Engineer: The target is a PilZ domain-containing protein from an unclassified Roseateles, possibly just one domain of it: MSTEKDDRRSGSRQVLRTKAQLLFQEGLLLEARTLNLSISGMAIVADGPVAPGTTFALRCFLPVAGSKVELVTQARVVHSIFSNAEGGFAIGIVFVKPSVEVLSLISRALGASR

The starting design is a 90-residue minibinder: MKEELLKALEESLKDLKKKIKDPDAFQFGALMLIIIIEDLIEIGDNFSVEFVRKKIKNAIKKLPNDLEEAQEAMREFRKKLLEEVRKQNQ

Computed backbone of the complex, before any changes:
């Protein structure tokens, strides 16, 4: 079942272009880059395929008040499709049980962007 | 020292696997251990790998199995550990 309505309910999405690391079960570490951020998730581009429903640990750096602050949290793939335009696999993700600290960080990053 | 830290990472990942059965908590913990080791490699070699390995082992023993609680515990542990190690570099 699609979680597309969660993206619509999240409100604002903000452009975010930074590097990300995704750690999957069995130790697979993929490098990725982010496309945008919302309170509930991200769009990212990765060099390898990731099946919808897959969970992983995510690391990236969010701009907060002129600095970059590390985000580490669990996420789940909602949608994954190869995109020639993005030069990789375009992936929609949602955060899984983000802690209060993670939510605060994301909120500050979204608020600091103007 | 890099080789010693990578061995410590391998040992710590084995400890984590024995402690945490929830796949999401394990994935998060494993990434945090990798990050901690990367941080230590960046700091250099003015600390004891045996000291750090023992701190990591003890922190893993205390980890709760719940994802949210494990996340908070690992974030706090990393902060405290790096503060201690950086103080040794002053």
């Amino acid at each position: 079942m699609s979680t597309e309505k969660d993206d619509r309910r999240s409100g604002s999405r903000q452009v975010l272009r930074t590097k990300a690391q995704l750690l999957f079960q069995e130790g697979l570490l993929l490098e990725a880059r982010t496309l945008n951020l919302s309170i509930s998730g991200m769009a990212i581009v990765a060099d390898g395929p990731v099946a919808p429903g897959t969970t992983f640990a995510l690391r990236c750096f969010l701009p907060v008040a002129g600095s970059k602050v590390e985000l580490v949290t669990q996420a789940r793939v909602v949608h994954s499709i190869f995109s020639n335009a993005e030069g990789g696999f375009a992936i929609g993700i949602v955060f899984v049980k983000p802690s209060v600290e993670v939510l605060s960080l994301i909120s500050r990053a979204l608020g600091a962007s103007r | 020292m890099k080789e010693e830290l990578l061995k410590a990472l391998e040992e710590s990942l084995k400890d984590l696997k024995k402690k945490i059965k929830d796949p999401d908590a394990f994935q998060f913990g494993a990434l945090m251990l990798i990050i901690i080791i990367e941080d230590l490699i960046e700091i250099g070699d003015n600390f004891s790998v045996e000291f750090v390995r023992k701190k990591i082992k003890n922190a893993i023993k205390k980890l709760p199995n719940d994802l949210e609680e494990a996340q908070e515990a690992m974030r706090e542990f990393r902060k405290k550990l790096l503060e201690e190690v950086r103080k040794q570099n002053q």

How does it sit?

Analyst: Its second and fourth helices lie against the target's strands. On helix 2, Phe28, Leu31 and Met32 cover a patch including target Leu23, Ala57 and Val72. Binder Asp24 and Gln27 hydrogen-bond to target Thr55 and Gln74, while binder Glu38 and Arg78 form salt bridges with target Arg59 and Glu70, respectively. Every structure and outcome here is computed by modelling the interface, not measured.

Engineer: The first round pairs Gln27Tyr with Arg75Lys. Gln27 hydrogen-bonds to target Thr55 and Gln74, and Arg75 to the backbone of target Val72. What happens to predicted affinity?

Analyst: It falls, and the model cannot place the binder reliably. Tyrosine lacks glutamine's amide and lysine has less reach than arginine, so either could break those bonds.

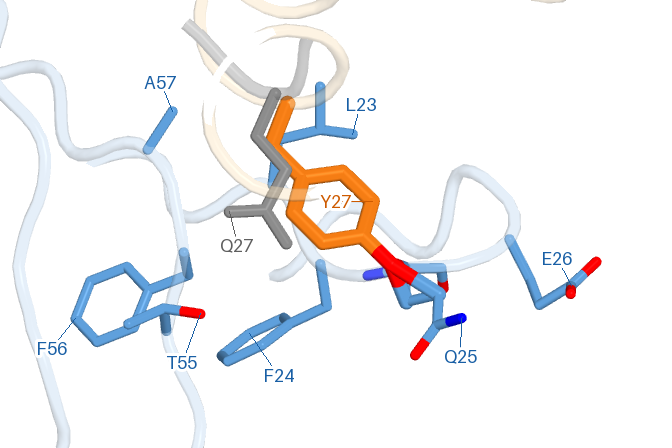
Gln27Tyr near target Gln25 and Thr55, with the old side chain gray, the new one orange and target residues blue. In every panel, a dashed line is a polar contact in that particular model; some don't hold up in repeat predictions, and the text doesn't count them.

Engineer: Phe28 rests on target Val72 and Thr73, and binder Arg78 pairs with target Glu70. Is Phe28Glu with Arg78His predicted to improve on the start?

Analyst: No, it is a step backward, with no dependable pose. A charge against valine is probably costly, and the shorter, mostly neutral histidine is unlikely to keep the salt bridge.

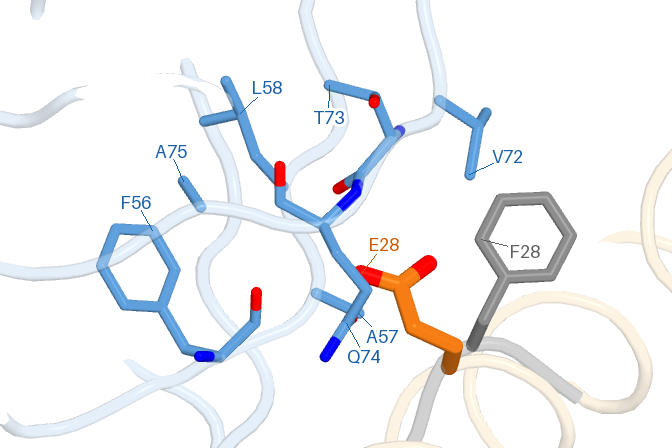
Phe28Glu laid onto the earlier design's pose, near target Val72, Thr73 and Gln74.

Engineer: Phe28Tyr alters the same ring, and Glu38Asp shortens the partner of target Arg59. Does this variant bind more or less avidly?

Analyst: Less avidly, by prediction, and its placement is uncertain. The added hydroxyl may fit poorly, or aspartate may fall short of the arginine.

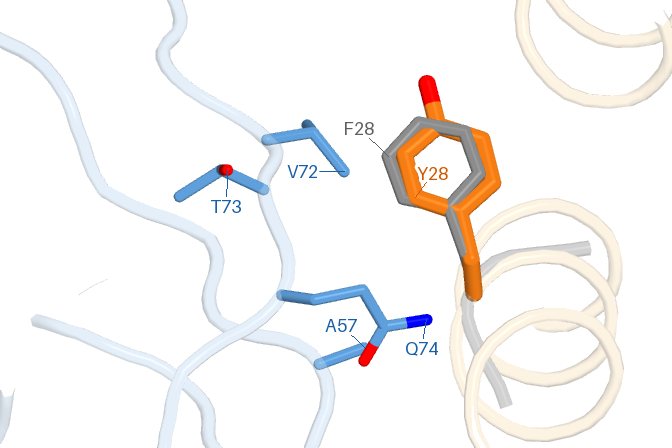
Phe28Tyr beside target Ala57, Val72, Thr73 and Gln74.

Engineer: Binder Glu72 sits near a like charge, target Glu101, and Arg86 has no steady contact. Is binding lost with Glu72Asp and Arg86Lys?

Analyst: No, predicted binding is gained, and both mutations carry forward. Asp72 only grazes target Ser99. The shorter acid may ease the repulsion, though its effect cannot be separated from that of Lys86.

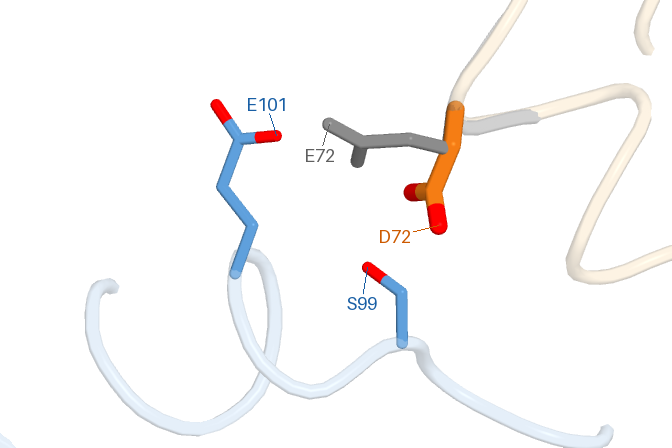
Glu72Asp near target Ser99 and Glu101.

Engineer: Ser12Ala and Leu13Lys change helix 1 residues with no lasting target contact. Should I expect binding to stay intact or change?

Analyst: Expect a change for the better, so both join the best design so far. Neither new residue engages the target, and the contacts don't explain the gain.

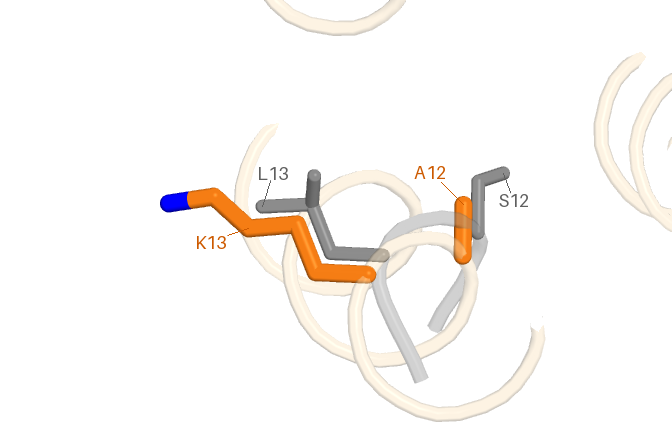
Leu13Lys and Ser12Ala, with no target residue close enough to draw.

Engineer: Leu31 nestles against target Leu23, Ala57 and Leu58, and Arg75 bonds to the target's Val72 backbone. What do Leu31Tyr and Arg75Val do to affinity?

Analyst: Predicted affinity falls sharply, and no convincing pose emerges. Valine's side chain cannot make that hydrogen bond, and tyrosine may crowd the leucine's site.

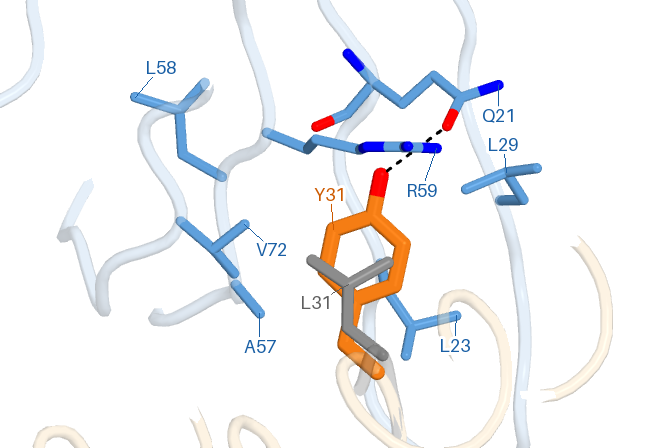
Leu31Tyr among target Leu23, Ala57, Leu58 and Arg59.

Engineer: Phe28Tyr returns, again changing the ring on target Val72 and Thr73. With it comes Leu67Ile, at a residue touching target Gln74 and Lys97. Is that a predicted improvement?

Analyst: No, it loses ground. Tyr28 keeps the ring's contacts and adds target Gln74, but Ile67 loses its hold, and bonds around binder Asp24 rearrange. Tyrosine has now featured in two setbacks here, though never alone.

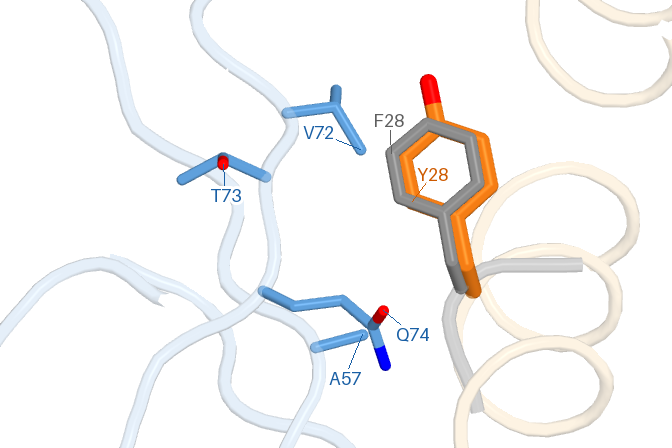
Phe28Tyr against target Val72, Thr73 and Gln74.

Engineer: Asp72Glu reverts a residue that now has no steady contact, and Arg78Phe replaces the partner of target Glu70. More avid or less?

Analyst: Far less avid in the prediction, with no trustworthy pose. The starting design docks with glutamate at 72, so I suspect the loss of Arg78's salt bridge.

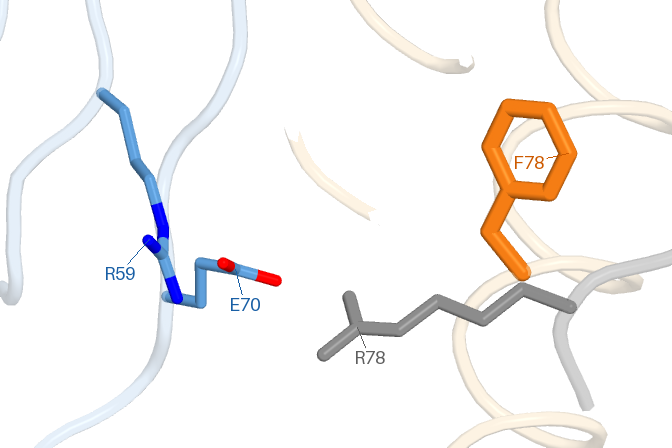
Arg78Phe near target Arg59 and Glu70.

Engineer: Phe28Gln and Leu31Met change the residues lying on target Val72 and Leu23, respectively. Does binding decline?

Analyst: No, predicted binding is about preserved, but the pair isn't kept. Gln28 hydrogen-bonds to target Gln74 and the Thr73 backbone, while Met31 retains target Leu23 and Ala57 and reaches Gln21 and Arg59. These gains may offset the lost packing on Val72.

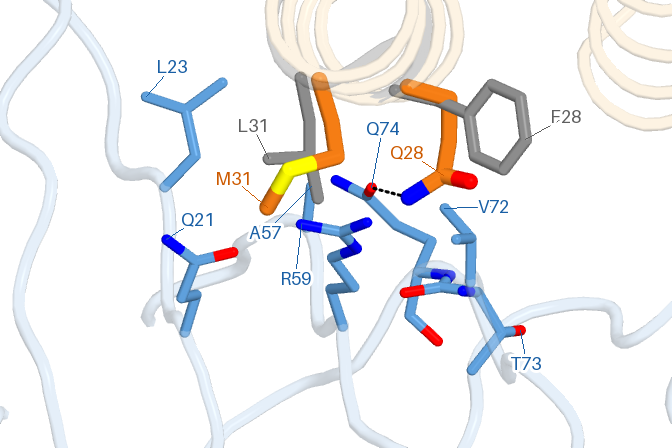
Leu31Met and Phe28Gln near target Leu23, Ala57, Thr73 and Gln74.

Engineer: Take the same two residues, with the same original contacts. Should I expect Phe28Ile with Leu31Tyr to leave binding intact?

Analyst: The prediction changes for the worse. Ile28 still touches target Val72 and Thr73, and Tyr31 hydrogen-bonds to target Gln21 and reaches Leu29 but leaves Leu58. Tyrosine can be accommodated, then, but the pair perhaps fits less snugly.

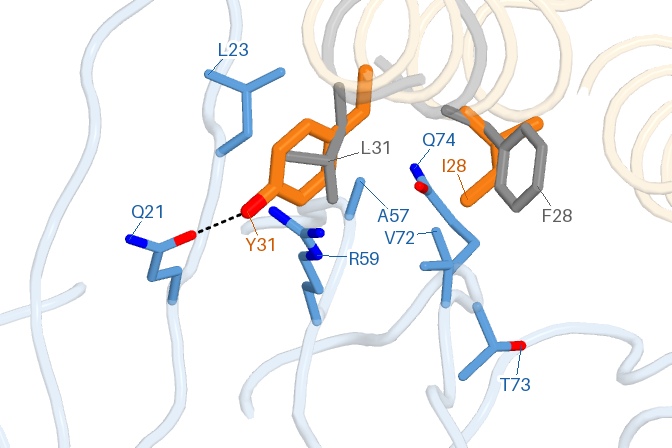
Leu31Tyr and Phe28Ile near target Gln21, Leu23, Val72 and Thr73.

Engineer: Asp24 hydrogen-bonds to target Gln74, while Ile56, in helix 3, has no regular contact. What happens to affinity with Asp24Glu and Ile56Met?

Analyst: Predicted affinity rises, and both carry forward. Glu24 lies against target Thr55 and Gln74 and forms a salt bridge with Arg76. Its extra reach is a plausible cause, although Met56, still off the interface, could contribute.

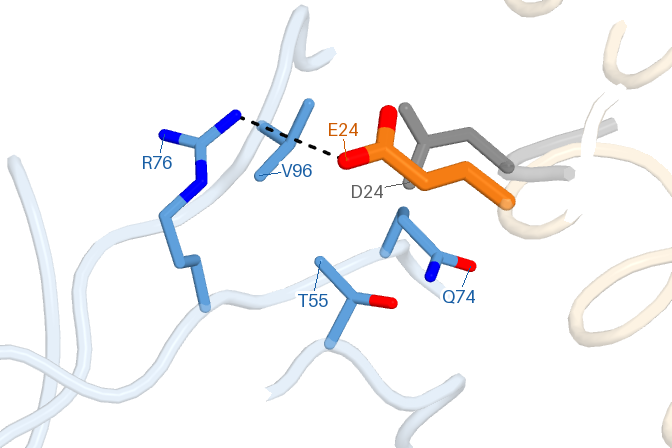
Asp24Glu near target Thr55, Gln74 and Arg76.

Engineer: Glu24Ile alone now replaces that partner of target Arg76. Is it predicted to beat the best design so far?

Analyst: No, it is a large step backward. Ile24 still touches target Thr55 and Gln74, and its backbone bonds to Gln74, but the salt bridge is gone. With only one mutation, this is good evidence that the site favors an acid over a hydrophobic group.

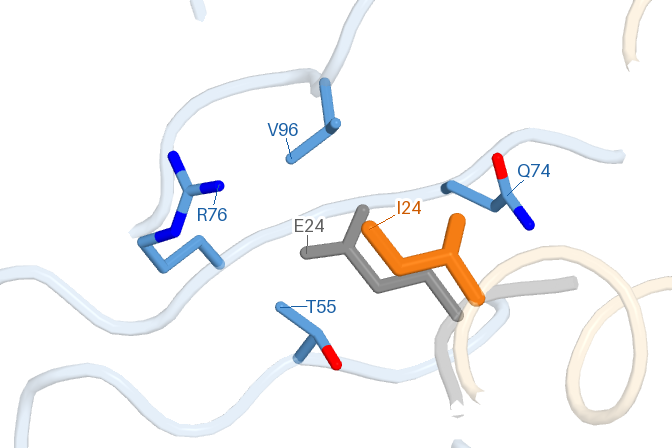
Glu24Ile near target Thr55, Gln74 and Arg76.

Engineer: Glu24Lys reverses that charge, and Gln27Met replaces an amide bonded to target Gln25, Thr55, Gln74 and the Phe56 backbone. Is binding more avid or less?

Analyst: The model says much less avid, and settles on no pose. Lysine probably repels target Arg76, and methionine cannot sustain the hydrogen-bond network.

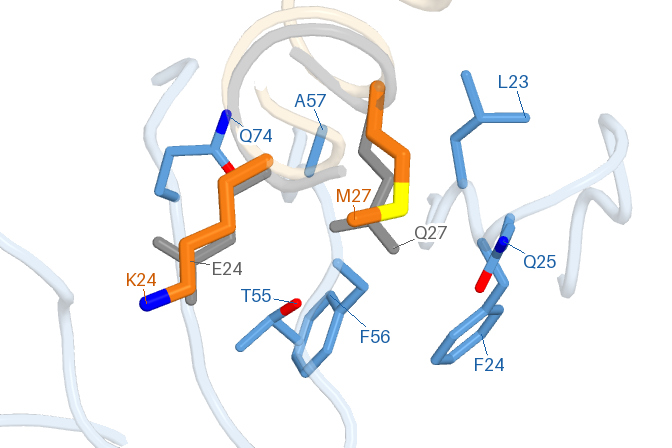
Gln27Met and Glu24Lys near target Gln25, Thr55, Phe56 and Gln74.

Engineer: Lys17, in helix 1, just brushes target Gln25. Is binding lost with Lys17Gln?

Analyst: Yes, predicted binding declines, and Gln17 makes no steady contact. So faint a touch explains little, though the lysine's charge might suit nearby target Glu26.

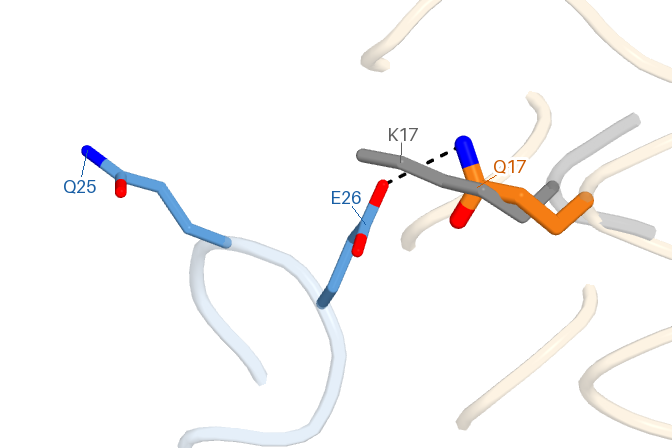
Lys17Gln near target Gln25 and Glu26.

Engineer: Phe28 sits on target Val72 and Thr73, and binder Ile34 skims target Leu23 and Leu29. Should I expect Phe28Met with Ile34Lys to change binding?

Analyst: Yes, expect it to be much worse. Met28 spreads to target Ala57 and Gln74, and Lys34 lies on target Leu29. However, binder Gln27 and Arg75 lose their bonds to the target's Phe56 and Val72 backbones, which may outweigh the added packing.

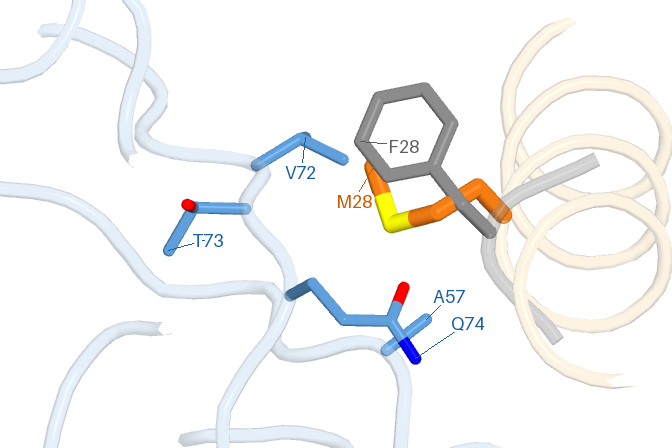
Phe28Met near target Ala57, Val72, Thr73 and Gln74.

Engineer: Ala59, in helix 3, makes no steady contact with the target. What does Ala59Leu do to affinity?

Analyst: Predicted affinity rises, and the mutation is kept. Leu59 also stays off the interface, but binder Glu68 now rests on target Lys97. Leucine may firm up the helical bundle, though the contacts cannot establish that.

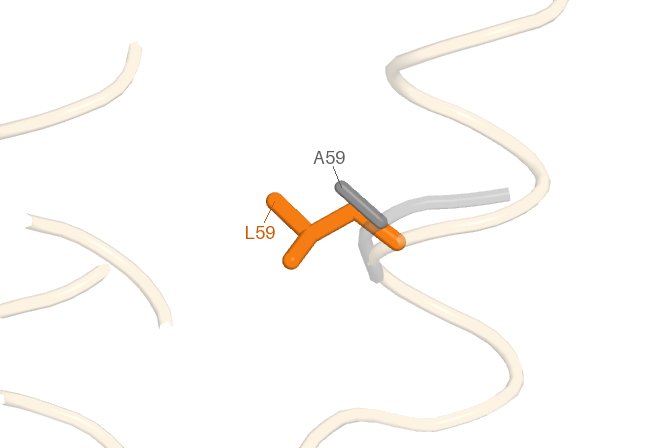
Ala59Leu, with no target residue near enough to draw.

Engineer: Binder Phe26 lightly touches target Gln25 and Gly27, and Ala30 sits against target Leu23. Is Phe26Leu with Ala30Ile a predicted improvement?

Analyst: No, it is a major setback. Leu26 loses contact, Ile30 still meets Leu23, and binder Gln27 loses its bond to the target's Phe56 backbone. Extra bulk at 30 may push the helix out of position, or the missing ring may matter.

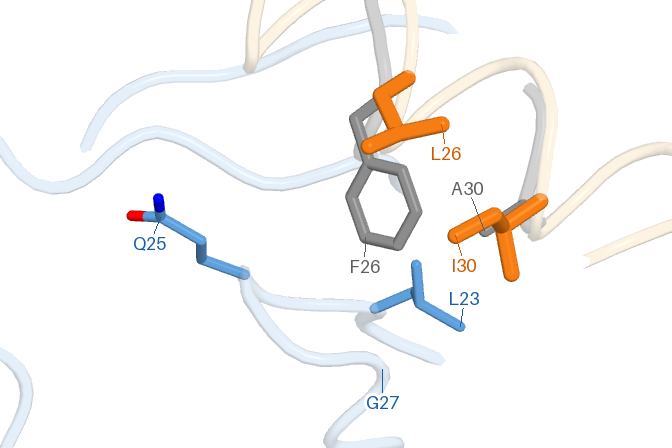
Ala30Ile and Phe26Leu near target Leu23, Gln25 and Gly27.

Engineer: Ile20Val and Asn65Asp alter loop residues with no stable target contact. More avid or less?

Analyst: About equally avid, as modelled. Neither new residue engages the target, and the pair isn't kept.

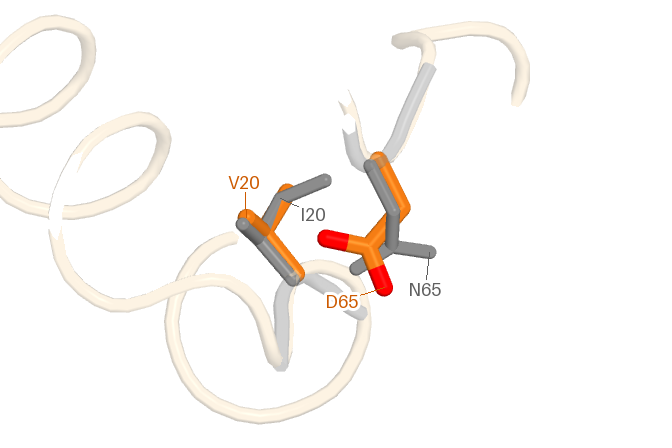
Ile20Val and Asn65Asp, with no target residue within drawing distance.

Engineer: Which design comes out best overall?

Analyst: The one carrying Ser12Ala, Leu13Lys, Asp24Glu, Ile56Met, Ala59Leu, Glu72Asp and Arg86Lys. It is predicted to bind far better than the start, with a confidently modelled interface: MKEELLKALEEAKKDLKKKIKDPEAFQFGALMLIIIIEDLIEIGDNFSVEFVRKKMKNLIKKLPNDLEEAQDAMREFRKKLLEEVKKQNQ

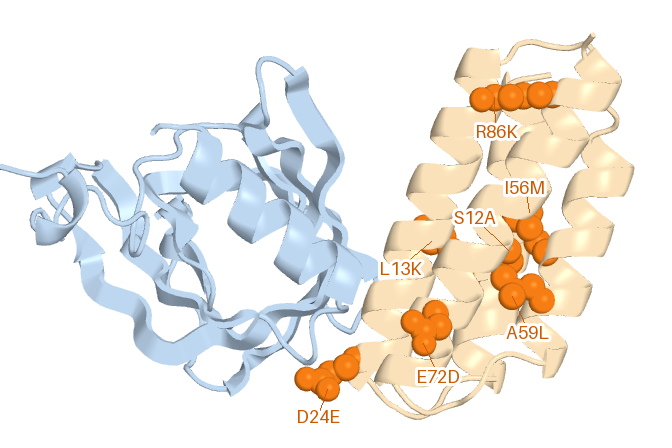
The final complex, with the target pale blue, the binder pale orange and side chains that differ from the start as orange spheres.

Engineer: So what does this target want from a binder?

Analyst: The predictions favor Gln27 at the center of a hydrogen-bond network with target Gln25, Thr55, Phe56 and Gln74. Beside it, they favor Phe28, Leu31, Met32 and Ile35 covering the surface around target Leu23, Ala57 and Val72, with a small Ala30. Glutamine at 28 with methionine at 31 is a roughly equal alternative.

Position 24 favors glutamate, although its salt bridge to target Arg76 is absent from the final model, so that explanation stays tentative. The favored designs also keep Glu38 opposite target Arg59, Arg78 opposite target Glu70, and Arg75 on the target's Val72 backbone, with Leu67 and Glu68 against target Lys97. Positions away from the interface, such as 59, can help too.

The clearest things to avoid are isoleucine at 24 and trading Lys17 for glutamine. Paired mutations also warn, less conclusively, against a positive charge at 24, bulk at 30, tyrosine at 28 or 31, and replacing Gln27, Arg75 or Arg78. Extra contacts do not assure better predicted binding, especially when bonds to the target's backbone are lost.